# Nanobody mutants against a Luteolibacter IS200/IS605 family transposase

Target transposase sequence: MPSTHLALHIHVVFSTKDRQPLIHANWRDRLHAYLGGVAKQLEVVPEAIGGVADHVHLLLGIPATVALAPVVRGIKAVSSRWVHEEIGLTKFSWQEGYGAVSVSLPTADG

Starting nanobody, numbered sequentially along the chain: QVQLVESGGGLVQVGGSLRLSCVVSGSIRYLLILGWYRQAPGKRREMVADIEILGLAKYAGSVKGRFTISRDNAKKTSYLQMNNVKPEDTGVYYCRLESDGTYWGQGTQVTVSS

Folding the sequences together gives this model.
């Protein structure tokens, strides 16, 4: 059953440090799946996740009771750890900060 | 308002086993990373193991293969199973939580005796 408290759809973008093309195609889908799993554990809905070698895009359904900044910080922290431990790329890090834009209601509902 | 309470410490013989528990209580939304650190007298506090929200664990080299960390998200609890303990495992073991900040327990003493 869908939650009656889902209020916002936010497009989040963040990049690798200095936009280095570190997210190689052979593990990119694994990273995107991991990001989705973390988002679910942080009580947000991962509606779409994608990206290329130097950044990721997340479309998140965010309940009215959830603050975005802690969610993005959590996603970045544990995914950086995941890349170090599971991929072995110890020089990997995310660029400080993120972009976020709310999605218009007709598009978000569609 | 957030409290971390360790239990299960005590005296254990070399080669023996001990299980530590840490219960998180209070108003906290996310348990991003639960971990265990230890401090022997006169030494710096060191990481032993941690486990993130999806269950991926990391271990210090000195305990890998002997210790196992796990978490029960429903009970807001982490566990450290210590097997084949050695004298150098002696110390105060502290629970650590990363969430909207860093939180520490008061510690539980583990003493490995011959």
């Amino acid at each position: 059953m869908p939650s009656t408290h889902l209020a916002l759809h936010i497009h989040v973008v963040f990049s690798t440090k200095d936009r280095q093309p570190l997210i190689h195609a052979n593990w990119r889908d694994r990273l995107h799946a991991y990001l989705g799993g973390v988002a679910k554990q942080l009580e947000v809905v991962p509606e779409a996740i994608g990206g290329v070698a130097d950044h990721v895009h997340l479309l998140l359904g965010i309940p009215a009771t959830v603050a975005l900044a802690p969610v993005v910080r959590g996603i970045k922290a544990v995914s950086s750890r995941w890349v170090h431990e599971e991929i072995g790329l110890t020089k990997f890090s995310w660029q400080e900060g993120y972009g976020a834009v709310s999605v218009s209601l007709p598009t978000a509902d569609g | 308002q957030v409290q971390l309470v360790e239990s299960g410490g005590g005296l254990v013989q070399v080669g023996g086993s001990l299980r530590l528990s840490c219960v998180v209580s209070g108003s906290i939304r996310y348990l991003l990373i639960l971990g265990w650190y230890r401090q022997a007298p006169g030494k710096r506090r060191e990481m032993v193991a941690d486990i993130e929200i999806l269950g991926l664990a990391k271990y210090a080299g000195s305990v890998k293969g002997r210790f196992t960390i796990s978490r029960d998200n429903a009970k807001k609890t982490s566990y450290l199973q210590m097997n084949n303990v050695k004298p150098e495992d002696t110390g105060v073991y502290y629970c650590r939580l990363e969430s909207d900040g860093t939180y520490w327990g008061q510690g539980t003493q583990v003493t490995v005796s011959s």

All structures and binding effects here are model predictions, and experiments could show otherwise.

## 1. R29I+L54A+K58S

The binder bearing R29I+L54A+K58S is predicted to stick far worse than the parent, the starting design. In the parent, Arg29 (CDR1) forms a salt bridge with target Glu43 and hydrogen-bonds to the Thr65 backbone. In CDR2, Leu54 rests on a target helix at Tyr34, Gly37, Val38 and Gln41, and Lys58 lies against target Glu85. The mutant has no reliable placement, and the loss cannot be assigned to one mutation.

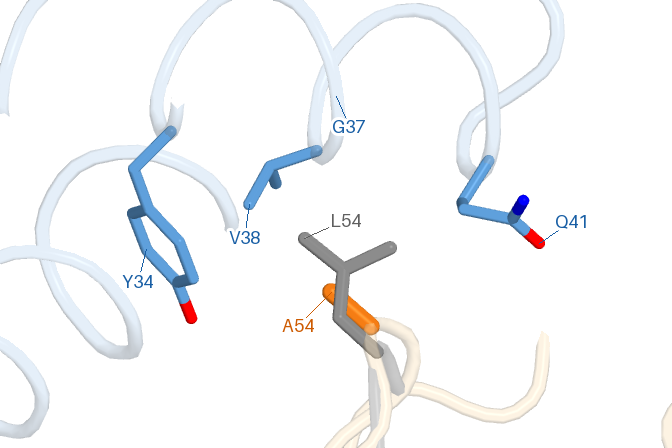
L54A beside target Tyr34, Gly37, Val38 and Gln41, with the old side chain gray, the new one orange and target residues blue. Here and below, any dashes link polar atoms that lie close in one sampled model; the discussion ignores those that don't recur across predictions.

## 2. Y30V+L54G

If Y30V+L54G is applied, predicted binding drops steeply. The parent's Tyr30 (CDR1) covers target Leu42 and Glu43 and hydrogen-bonds to the Leu42 backbone. Valine cannot offer that side-chain bond, and glycine removes Leu54's hydrophobic bulk. Either could explain why no convincing pose emerges.

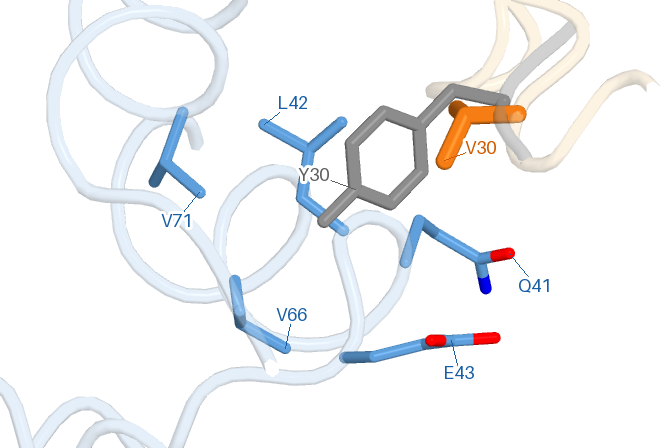
Y30V near target Gln41, Leu42, Glu43, Val66 and Val71.

## 3. R29N+L54T+D100Y

Predicted affinity for R29N+L54T+D100Y: a large decline from the parent. Asparagine lacks Arg29's charge, threonine is shorter and more polar than Leu54, and tyrosine replaces a CDR3 aspartate that only grazes target Arg73. The pose is uncertain, so the effects cannot be separated.

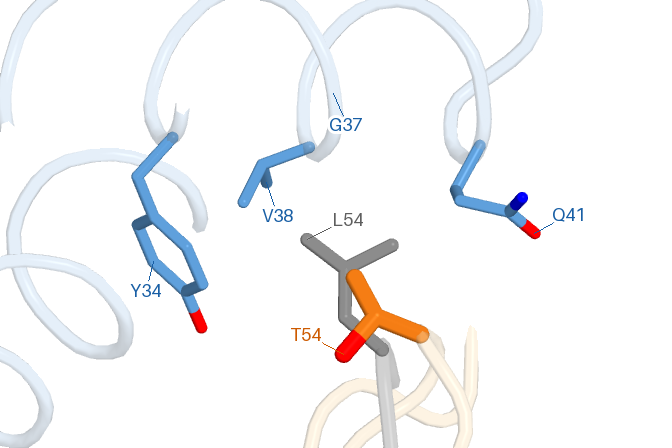
L54T beside target Tyr34, Gly37, Val38 and Gln41.

## 4. K58S

If the binder takes on K58S, its predicted engagement is impaired. Serine hydrogen-bonds to target Glu85 and removes a positive charge near target Arg81, while binder Leu32 gains contact with target Val78. These changes apparently do not replace a long, positive side chain lying against the glutamate.

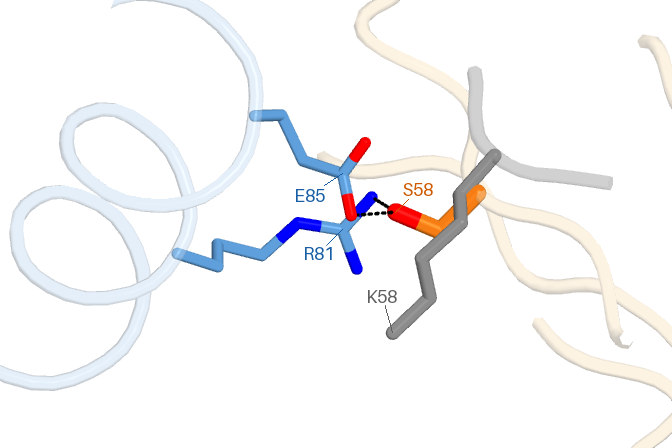
K58S with target Arg81 and Glu85.

## 5. R29T+E52D+E98I

The binder bearing R29T+E52D+E98I is expected to stick much worse than the parent. Asp52 (CDR2) keeps the glutamate's hydrogen bond to target Tyr34 and adds a salt bridge to target Arg81. Position 98 (CDR3) makes no lasting contact before or after. Thr29 loses arginine's links to target Glu43 and Thr65, a plausible but unisolated cause.

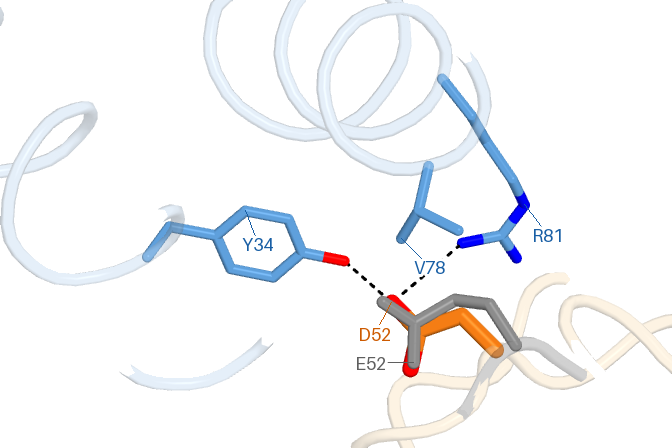
E52D with target Tyr34, Val78 and Arg81.

## 6. R29E+Y30D

With R29E+Y30D applied, computed binding falls sharply and the pose becomes unreliable. Two acids replace the CDR1 residues that hold target Leu42 and Glu43. Repulsion from Glu43 probably compounds the loss of the salt bridge and aromatic ring.

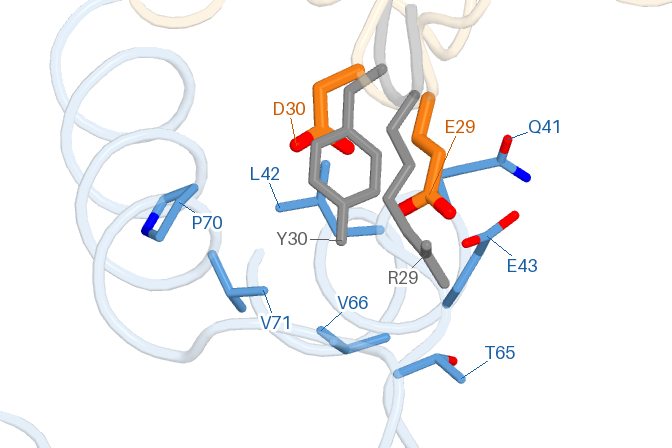
R29E+Y30D laid onto the parent's pose, near target Leu42, Glu43 and Thr65.

## 7. L54F

Predicted affinity for L54F: far below the parent, with no dependable pose. Phenylalanine is still hydrophobic, so shape is the likely problem. The helical surface around target Gly37 seems to fit a branched leucine but not a larger, rigid ring.

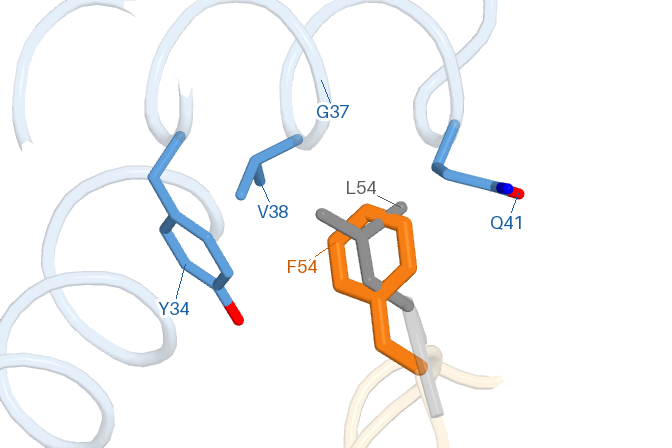
L54F against target Tyr34, Gly37, Val38 and Gln41.

## 8. D50G+D100W

If the binder takes on D50G+D100W, its engagement is likely to be severely impaired. Glycine removes the salt bridge from Asp50 (CDR2) to target Arg81, and tryptophan puts a bulky ring near target Arg73. Either might account for the poorly defined complex.

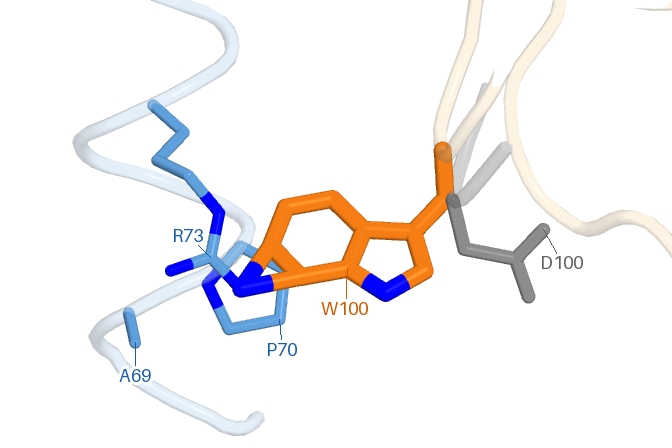
D100W near target Ala69, Pro70 and Arg73.

## 9. I53S

The binder bearing I53S is predicted to stick far worse than the parent. Ser53 (CDR2) touches target Gln41 as isoleucine does, and binder Leu32 and Leu56 even gain contacts, with target Val78 and Glu85 respectively. The contacts do not explain the drop, though lost side-chain bulk may contribute.

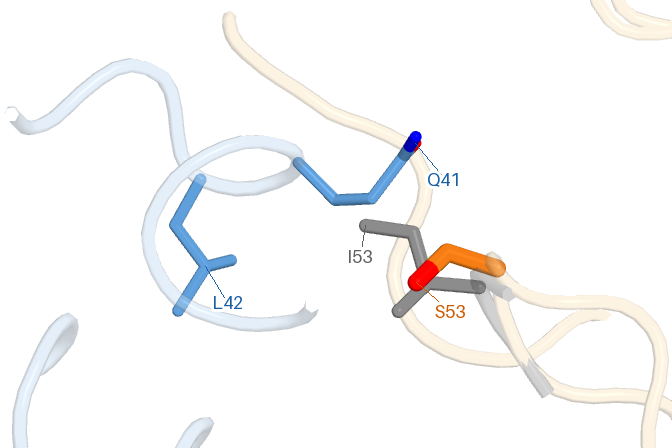
I53S beside target Gln41 and Leu42.

## 10. K58R

If K58R is applied, predicted binding goes up, and this mutant becomes the parent. Arg58 keeps the contact with target Glu85 and now also lies against target Arg81, despite their like charges. Flat guanidinium groups can stack, which may explain the gain. Binder Leu32 also reaches target Val78, but it does so in several weaker mutants too.

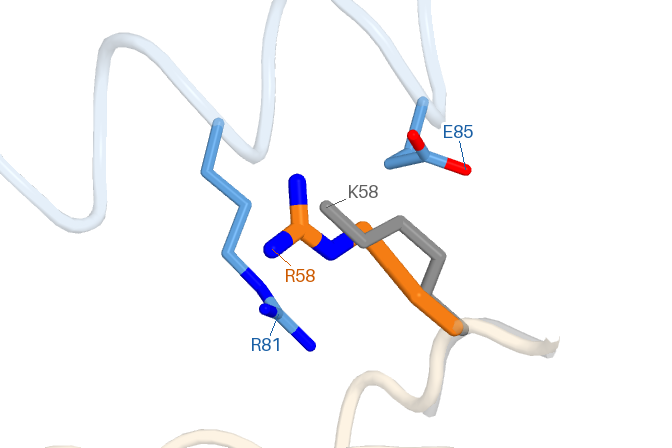
K58R with target Arg81 and Glu85.

## 11. I53T

Predicted affinity for I53T: about level with the parent, which is retained. Threonine preserves the contact with target Gln41. Unlike serine, it shares isoleucine's beta branch, suggesting that shape matters here, although serine was tried on a different parent.

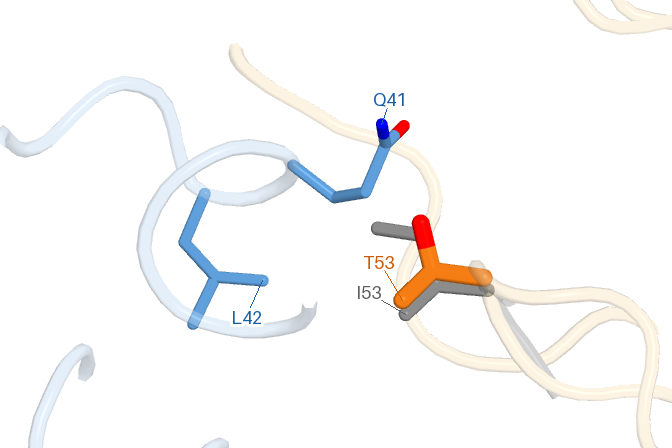
I53T beside target Gln41 and Leu42.

## 12. Y30H+E52D

If the binder takes on Y30H+E52D, its predicted engagement is enhanced, and both mutations carry forward. His30 rests on target Leu42 as tyrosine does. Asp52 keeps the hydrogen bond to target Tyr34, touches Val78 and turns simple contact with Arg81 into a salt bridge. Binder Ile33 shifts from target Val78 to Arg81, and binder Arg58 gains a salt bridge to target Glu85. Better charge pairing is a plausible reason, but E52D also appears in the much weaker mutant 5 and is never tested alone.

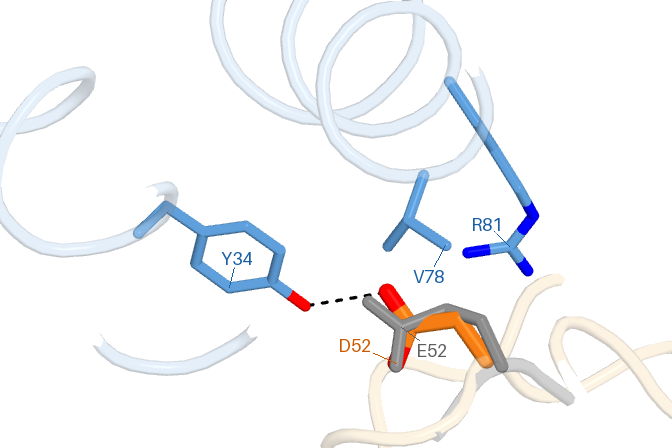
E52D with target Tyr34, Val78 and Arg81.

## 13. L32F+I33D

The binder bearing L32F+I33D is modelled as sticking far worse than the parent, with no trustworthy pose. In the parent's CDR1, Leu32 sits on target Gly74 and Val78, and Ile33 on target Arg81. A ring may crowd that helix face, and aspartate trades nonpolar packing for a charge that may be costly to bury.

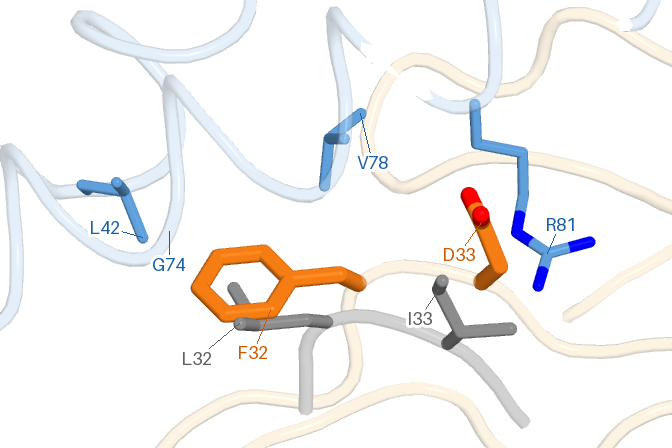
L32F+I33D near target Leu42, Gly74, Val78 and Arg81.

## 14. L31P+L34M+E98D

If L31P+L34M+E98D is applied, predicted binding rises, and this mutant becomes the parent. None of these positions, two in CDR1 and one in CDR3, touches the target consistently before or after. However, binder His30 now hydrogen-bonds to the target's Gln41 backbone and to Glu43, against which it also packs, while binder Arg58 loses its packing on target Arg81. The benefit seems indirect, perhaps through a reshaped CDR1, and no single mutation can be credited.

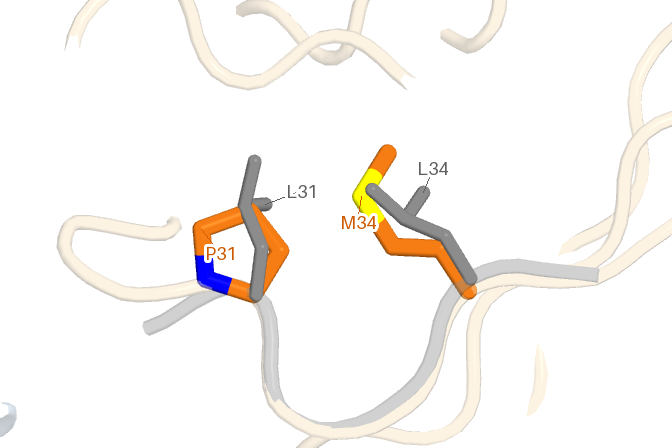
L31P+L34M, with no target residue near enough to draw.

## 15. D52F+I53V+R58K

Predicted affinity for D52F+I53V+R58K: a steep decline from the parent, with no settled pose. Phenylalanine cannot make Asp52's polar bonds to target Tyr34 and Arg81, valine trims the side chain touching target Gln41 and Val78, and lysine reverses an earlier gain. The change at 52 is the most drastic chemically, but all three may contribute.

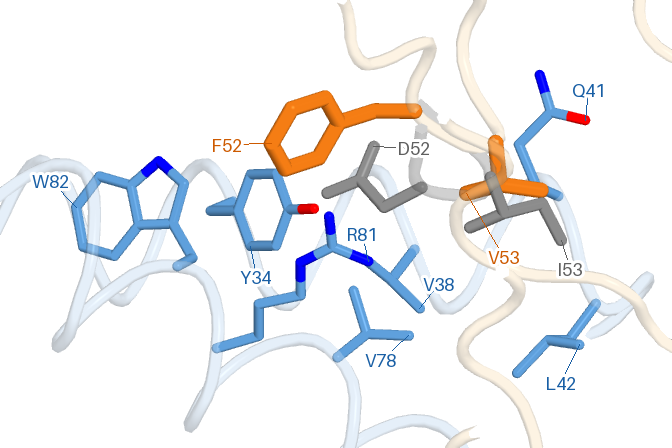
D52F+I53V near target Tyr34, Gln41, Val78 and Arg81.

## 16. L56F

If the binder takes on L56F, its predicted engagement is roughly preserved, and the parent stays. Phe56 (CDR2) keeps leucine's backbone hydrogen bond to target Arg81 and its contacts with Trp82 and Glu86, and adds target Tyr34. Binder Ile33 regains target Val78, but binder Asp52 and Ile53 lose it, and Asp50 loses a backbone hydrogen bond to target Arg81. The gains and losses appear to cancel.

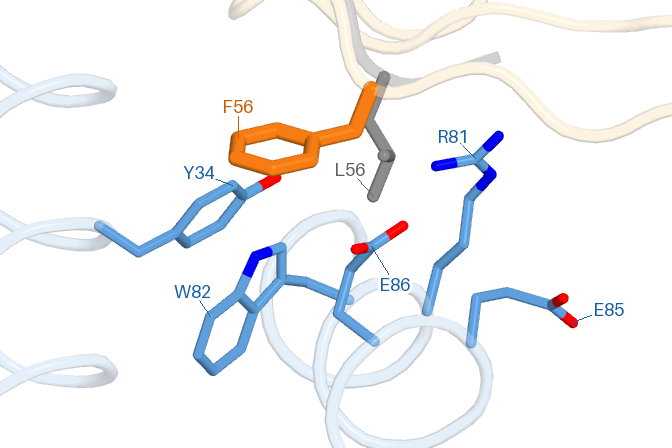
L56F among target Tyr34, Arg81, Trp82, Glu85 and Glu86.

## Best design and what the target favors

Mutant 14 is the best overall, carrying Y30H+L31P+L34M+E52D+K58R+E98D. It has a confidently modelled interface and is predicted to bind far better than the starting design.

Final sequence: QVQLVESGGGLVQVGGSLRLSCVVSGSIRHPLIMGWYRQAPGKRREMVADIDILGLARYAGSVKGRFTISRDNAKKTSYLQMNNVKPEDTGVYYCRLDSDGTYWGQGTQVTVSS

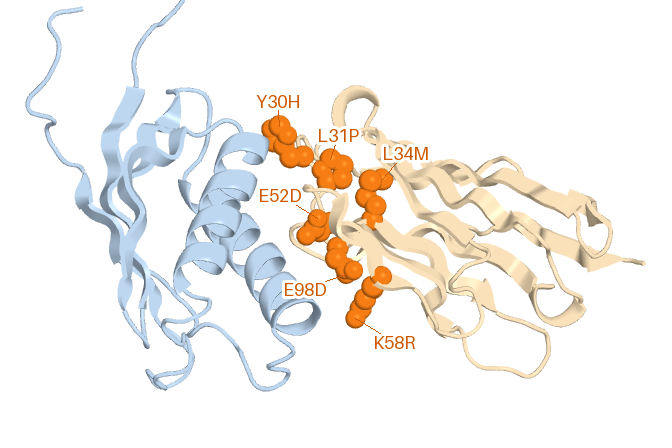
The final complex, with the target pale blue, the binder pale orange and side chains that differ from the start as orange spheres.

The predictions favor charge pairing around the target's Arg81 helix: aspartates at binder positions 50 and 52 for Arg81, and arginine at 58, rather than lysine or serine, for Glu85. At the target's Glu43 loop, they favor Arg29 and a hydrogen-bonding ring at 30, with His30 perhaps helped by changes outside the interface. Binder Asp100 adds a salt bridge to target Arg73, and framework Asn73 a hydrogen bond to target Gln41.

The nonpolar contacts appear to depend on shape. The models favor leucine at binder position 54 against target Gly37 and Val38, aliphatic side chains at 32 and 33, and isoleucine or threonine at 53. Position 56 accepts leucine or phenylalanine.

The clearest changes to avoid are phenylalanine at 54 and serine at 53 or 58, each predicted to weaken binding alone. Removing Arg29, Asp50 or Asp52, shrinking Leu54, putting acids at 30 or 33, and placing aromatics at 32 or 100 are also disfavored, though only on evidence from combined mutations.